Student: The target is an archaeal DUF2283 domain-containing protein: MARQIKKIDYDAGNDIFFISDGEKVKASLDIGDFILDVSHKNLICGIEIMDASENLGVSKEVLGSIQNMKMSITYKTNHVYVLLVIAFKKEGKEVNIPIPLTIDLGHKEPKKEVLVYN

The starting binder is an antibody Fv: VH: EVQLVESGGGLVQPGRSLRLSCTASGFTSNYYITSWVRQAPGKGLEWVAEIINTVNSVHTEYAESVKGRFTISRDDSKSIVYLQMNSLRTEDTALYYCTRIDFYPVESSDPNEHLRFVWGKGTTVTVSS VL: DIQMTQSPSSVSASVGDRVTITCRASQSVYDELNWYQQKPGKAPKLLIYAASNLKSGVPSRFSGSGSGTDFTLTISSLQPEDFASYFCQQTFGDTSTFGGGTKVEME

Here is the predicted structure of the unmutated complex.
Amino acid sequence: MARQIKKIDYDAGNDIFFISDGEKVKASLDIGDFILDVSHKNLICGIEIMDASENLGVSKEVLGSIQNMKMSITYKTNHVYVLLVIAFKKEGKEVNIPIPLTIDLGHKEPKKEVLVYN
Amino acid sequence: EVQLVESGGGLVQPGRSLRLSCTASGFTSNYYITSWVRQAPGKGLEWVAEIINTVNSVHTEYAESVKGRFTISRDDSKSIVYLQMNSLRTEDTALYYCTRIDFYPVESSDPNEHLRFVWGKGTTVTVSS
Amino acid sequence: DIQMTQSPSSVSASVGDRVTITCRASQSVYDELNWYQQKPGKAPKLLIYAASNLKSGVPSRFSGSGSGTDFTLTISSLQPEDFASYFCQQTFGDTSTFGGGTKVEME
């Protein structure tokens, strides 16, 4: 499911990147370099990424300049695929840069959506 | 121009092994999902296995009907994805397609345009006594 | 595995007809559903991804709708090149599954 990102924050000093679709956060799941925010609809609505330049494969300069982004999330039993798409204008043309990520949940619980809070 | 070419199909006896190759050309991205999908003669499509290559990980998944017998793998230096098929059964007889979803930068006024979907022509596997 | 029930298995139609094909999932797949067209002797071709997004280059007479368990592919005015088989595919589960297919034939 692709969602327009409503909040983008980059802490260049600590290399921490945060994105949110603006939904209200019910709970958060801490998984290594990622913190996944879960909404009351039990869907991921935000992601905080530590070591962001390395984990996203993008320079710190680019991370600091991103203004628009879309997030699409695919839920699997033991991992989540996150597709981040940077959409911007260059010389009057729209450019889309996809960044596909895998976040390993590390647990063998039966698959559902990411259900992190009762 | 992007292209996928399957090879390695043939006639084999039950219990034997065969390795299929999916050779990719013209792709510039290192990130992709490559799947094997098979179609028995006169039948519908059956998803078999996939390999998912993202910025930070590689994952594989298998249909229950082939789990433990088939292994999907890659050699990115050669742009090949393999399907190793062991303990073949007559019900594995099919035309085997490889298909790829490619993640690449694109100039498009459609902000949802960032994927390329490609299918090969398939390679035939016949498992018969 | 998530079962996909596709109906009808075949339909006889004429050029200009509206054709509706349905898929039902055994559990919610949200919007993680694709539609494919396959002509005899050819590889499948993606028409619709994520339930309702028309793939670039696919004619606008094709549309997809639905979410959760019930999905529909509609051809608003059938053209001669649309006689083919159609398949849905769910991509939500750890494994993926296709529907059994619908053959659209000339009446």

Where does it sit?

Tutor: Binder residues carry HC or LC for heavy or light chain, unlabelled residues are the target's, and numbering is sequential along each chain. The HC loops cover strands bearing Y81, L83 and E94 through T102, while the LC meets the loop at K76 and T77. None of these binders has been made or assayed; structures and outcomes alike are computed.

Student: What about HC V55->T with HC F103->Y?

Tutor: The valine touches L56 and shares a backbone hydrogen bond with P100; the phenylalanine covers L83, P98 and P100. The pair is predicted to be tolerated, without gain, so the start remains the incumbent. The backbone bond and ring contacts survive, which may explain the tie.

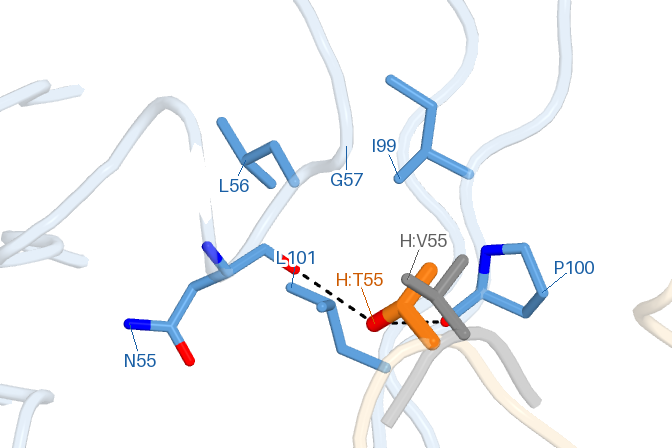
HC V55->T near N55, P100 and L101, with the old side chain gray, the new orange and target residues blue. In every panel, a dashed line is a polar contact in that particular model; only those that persist from model to model count as bonds in the text.

Student: And HC V106->P with HC H114->Y?

Tutor: The valine pairs backbones with N96, and the histidine rests against V85 and P98. This variant is far less likely to bind, by the model, and has no reliable placement. Proline lacks an amide hydrogen and may break the pairing, though neither edit is isolated.

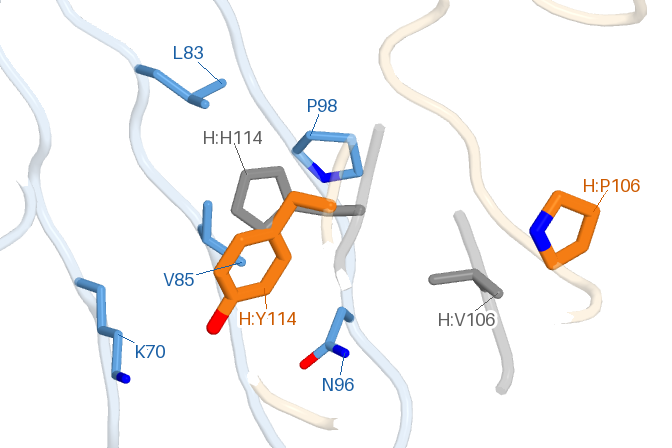
HC H114->Y and HC V106->P, overlaid on the earlier pose near V85, N96 and P98.

Student: What of HC I52->K with LC F92->L?

Tutor: The isoleucine contacts Y81; the phenylalanine only grazes Y75, K76 and K111. This step is predicted to boost binding greatly and becomes the incumbent. The binder shifts: HC K52 keeps Y81 and hydrogen-bonds to H79, while LC L92 settles against P110 and K111. The new fit apparently outweighs having lysine near the positive K76.

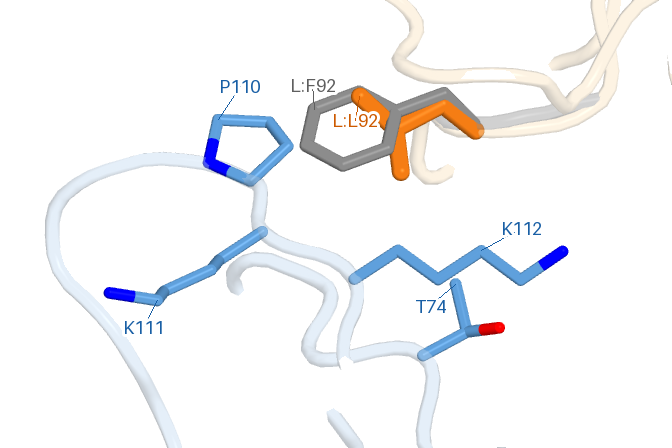
LC F92->L near P110 and K111, with the old binder overlaid on the new pose.

Student: From there, how do HC I33->W and LC L92->F fare?

Tutor: The isoleucine now touches Y81, and the leucine P110 and K111. The edits are predicted to be damaging and are dropped. Phenylalanine reaches T74 and K112 too, but tryptophan finds no stable partner and HC K52 loses its H79 bond. Added bulk may unsettle the neighboring HC loop.

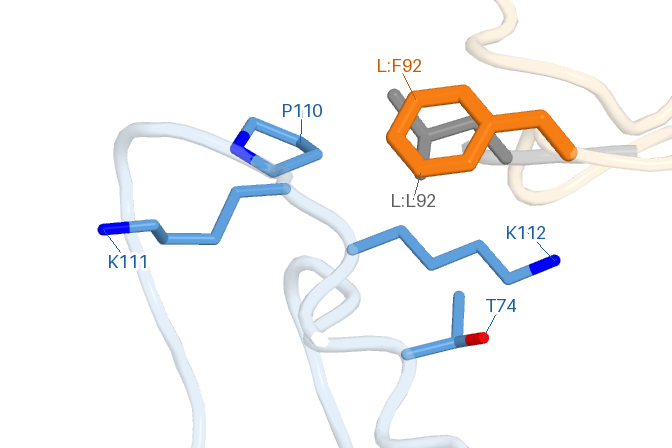
LC L92->F beside T74, P110, K111 and K112.

Student: What about HC V55->L with LC T91->Q?

Tutor: The valine lies against F34, P100 and L101; the threonine's backbone bonds to K76. Predicted binding is about level, so the incumbent stays. Leucine contacts F34, I99 and L101, and both positions keep their backbone bonds, probably why little changes.

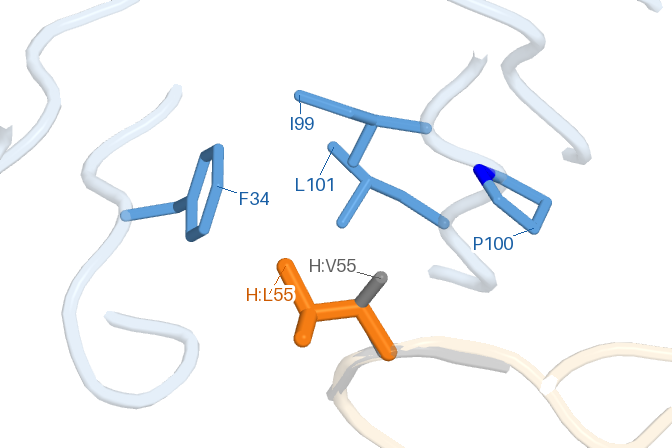
HC V55->L among F34, I99, P100 and L101.

Student: And HC S57->D with LC Y30->L?

Tutor: The serine touches T102, and the tyrosine lies along K111 and K112. The model makes this variant less likely to bind. Leucine retains both lysines, but aspartate merely brushes D104 and HC T54 loses its hydrogen bonding to T102, a plausible cost.

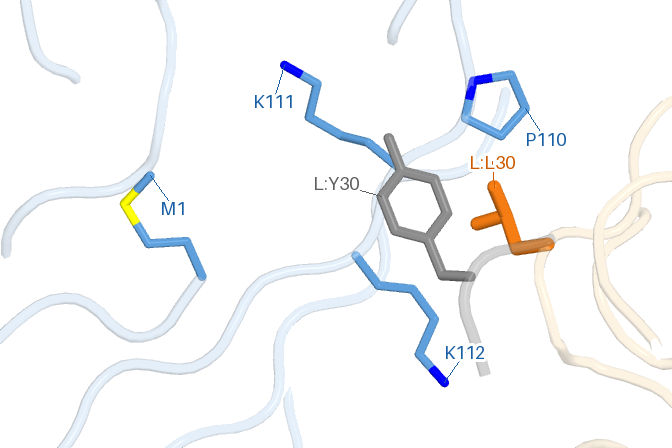
LC Y30->L beside P110, K111 and K112.

Student: What happens with HC S108->F and LC Y30->H?

Tutor: The serine's backbone bonds to N96; the tyrosine contacts K111 and K112. This step is predicted to be tolerated but does not displace the incumbent. Histidine keeps K112, while phenylalanine keeps the N96 bond and pairs backbones with E94. The main chain seems to do the work there.

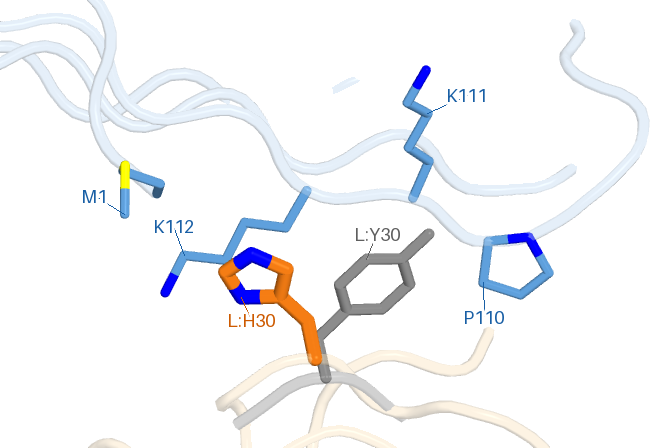
LC Y30->H near K111 and K112.

Student: How about HC N56->L, HC H59->S and LC Y30->D?

Tutor: The asparagine touches I31 and L101 and bonds to the T102 backbone, the histidine bonds to H79, and the tyrosine meets K111 and K112. Together the edits are predicted to diminish binding sharply. No trustworthy pose emerges, so blaming lost side-chain hydrogen bonds is only a guess.

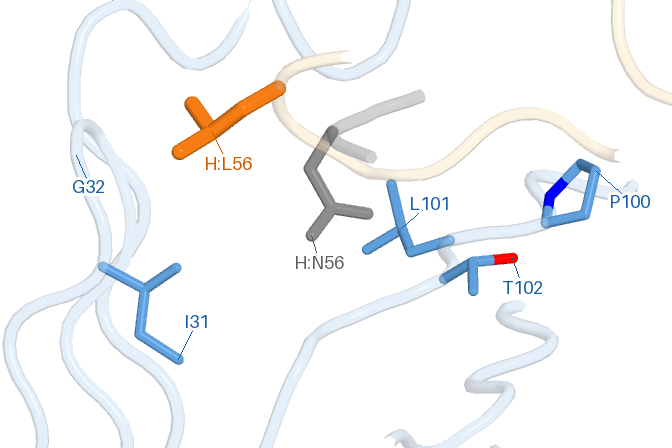
HC N56->L near I31, L101 and T102.

Student: What of HC V55->I, HC H114->Y and HC L115->R?

Tutor: The valine touches F34, P100 and L101, the histidine V85, N96 and P98, and the leucine L83. The combination is predicted to be advantageous and becomes the incumbent. Isoleucine meets F34, I99 and L101, tyrosine covers L83, V85 and P98, and arginine has no lasting contact. Backbone bonds to E94 and N96 return. Better hydrophobic packing may help, but no single edit can take credit.

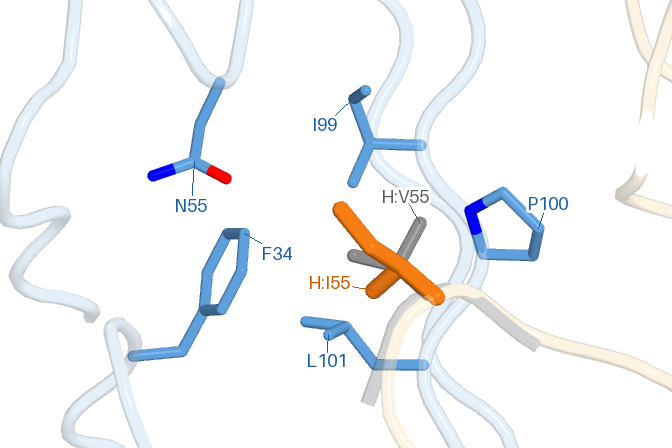
HC V55->I among F34, I99, P100 and L101.

Student: On that design, what do HC T54->Y, HC S108->R and LC G93->D do?

Tutor: The threonine contacts Y81, P100 and L101 and hydrogen-bonds to T102. The serine's backbone bonds to E94 and N96, the glycine's to K76. This step is predicted to diminish binding. Aspartate gains a salt bridge with K112, apparently too little to offset these positions' lost bonds to T102, N96 and K76.

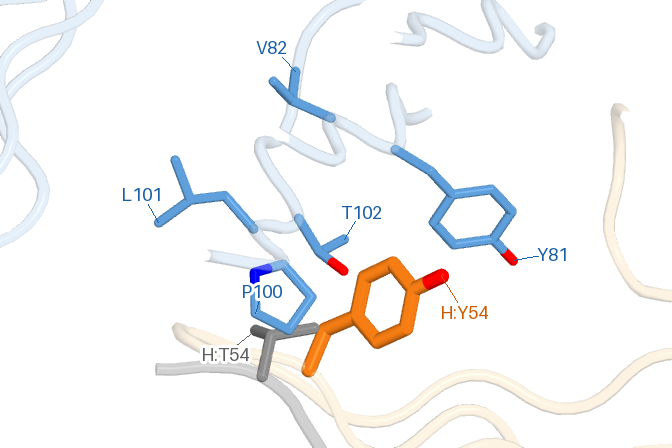
HC T54->Y beside Y81, P100, L101 and T102.

Student: And HC T54->V with LC D31->Y?

Tutor: The threonine bonds to T102, and the aspartate forms a salt bridge with K112. By the model, the result is far less likely to bind. The binder shifts, with valine merely touching T102 and tyrosine K112. Valine resembles threonine without the hydroxyl, and tyrosine is uncharged, so lost polar interactions are the likely cause.

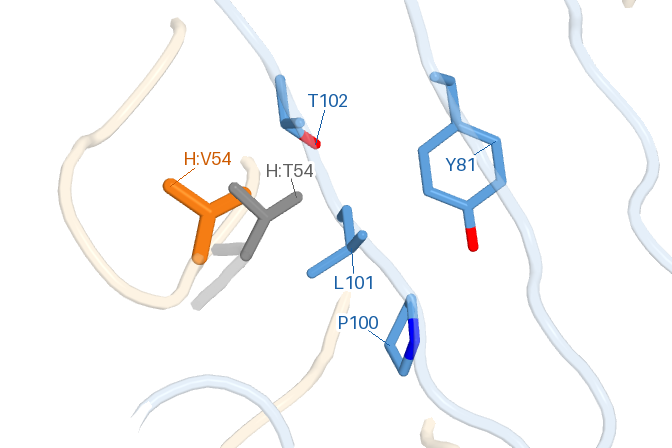
HC T54->V near Y81, P100, L101 and T102.

Student: What about HC Y31->N, HC K52->I and HC V106->P?

Tutor: The tyrosine rests on P100, the lysine engages H79 and Y81, and the valine pairs with N96. These edits are predicted to be damaging. Asparagine keeps P100 and isoleucine Y81, but the H79 bond goes, and proline and nearby residues lose backbone bonds. Disrupted strand pairing probably contributes.

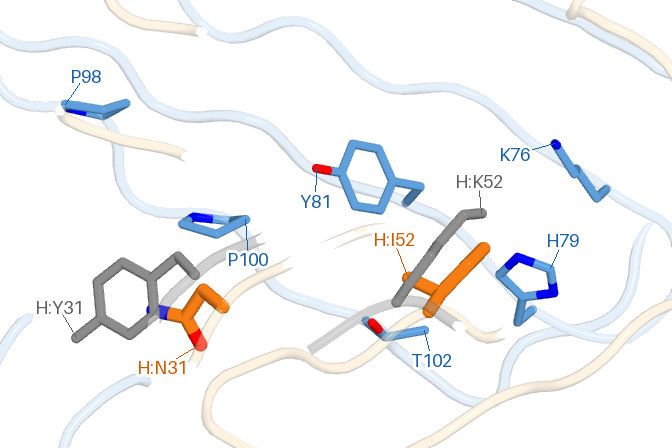
HC K52->I and HC Y31->N near H79, Y81 and P100.

Student: How do LC D31->G, LC T91->N and LC L92->H fare?

Tutor: The aspartate pairs with K112; the other two bond to K76 through their backbones, and the leucine also touches P110. Predicted binding is greatly diminished. Histidine keeps its K76 bond but loses P110, asparagine only skims K76, and glycine forfeits the salt bridge. The LC's hold presumably loosens.

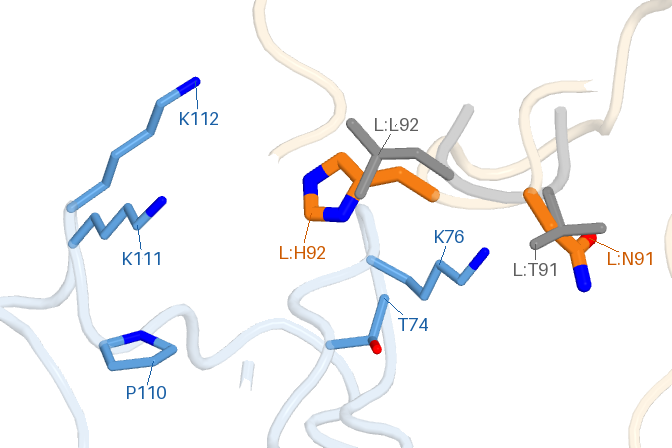
LC L92->H and LC T91->N near K76 and P110.

Student: And HC Y31->D, HC K52->I and LC Y30->D?

Tutor: In order, the old residues contact P100, then H79 and Y81, then K111 and K112. This step is predicted to be severely damaging. HC D31 keeps P100 and HC I52 keeps Y81, but the H79 bond disappears and LC D30 engages neither lysine. Opposite charge alone seems a poor substitute for packing there.

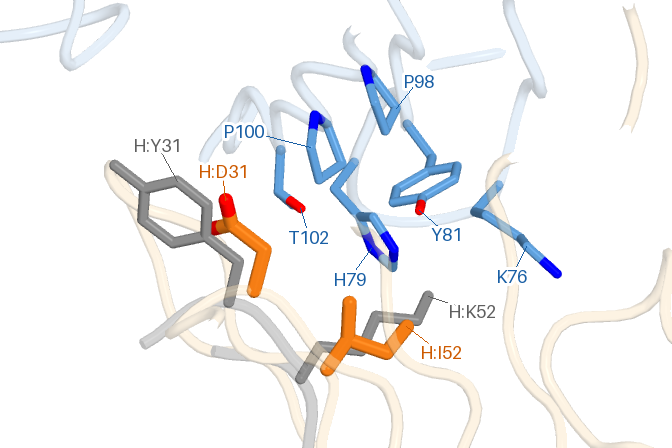
HC K52->I and HC Y31->D near H79, Y81 and P100.

Student: What of HC P105->L with HC V106->Q?

Tutor: The proline lightly brushes N96, I97 and P98, and the valine pairs with N96. The variant is less likely to bind, by the model. Leucine gains packing against V95 and I97, and glutamine keeps the pairing. Although HC E113 loses its N96 bond, the contacts do not clearly explain the drop.

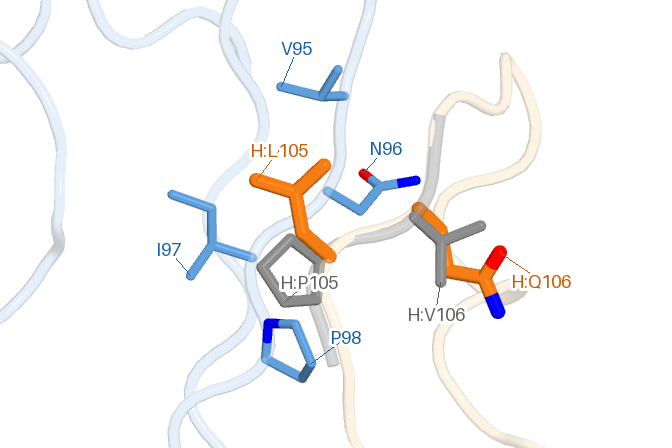
HC P105->L and HC V106->Q along V95, N96, I97 and P98.

Student: Which design comes out best?

Tutor: The incumbent, carrying HC I52->K, HC V55->I, HC H114->Y, HC L115->R and LC F92->L, has a confidently modelled interface and is predicted to be far more likely to bind than the start: VH: EVQLVESGGGLVQPGRSLRLSCTASGFTSNYYITSWVRQAPGKGLEWVAEIKNTINSVHTEYAESVKGRFTISRDDSKSIVYLQMNSLRTEDTALYYCTRIDFYPVESSDPNEYRRFVWGKGTTVTVSS VL: DIQMTQSPSSVSASVGDRVTITCRASQSVYDELNWYQQKPGKAPKLLIYAASNLKSGVPSRFSGSGSGTDFTLTISSLQPEDFASYFCQQTLGDTSTFGGGTKVEME

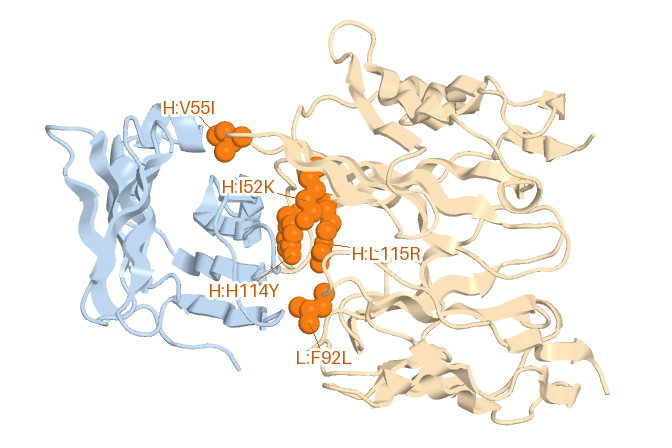
The final complex, with the target pale blue, the binder pale orange and side chains that differ from the start as orange spheres.

Student: So what does this target want from a binder?

Tutor: The predictions favor hydrophobic packing framed by hydrogen bonds, though every edit here comes with others. They favor an aliphatic residue at HC 55 against F34, I99 and L101, and aromatics at HC 103 and HC 114 over L83 and P98. Polar side chains suit the surroundings: HC K52 and HC H59 for H79, HC T54 and HC N56 for T102. On the LC, they favor leucine at 92, an acid at 31 facing K112, and a ring at 30 beside the lysines.

They also favor preserving backbone bonds from HC 106 and its loop to E94 and N96, and from LC 91 through 93 to K76. Avoid proline at HC 106, aspartate at LC 30, and valine or tyrosine at HC 54, which appear only in designs predicted to bind less well.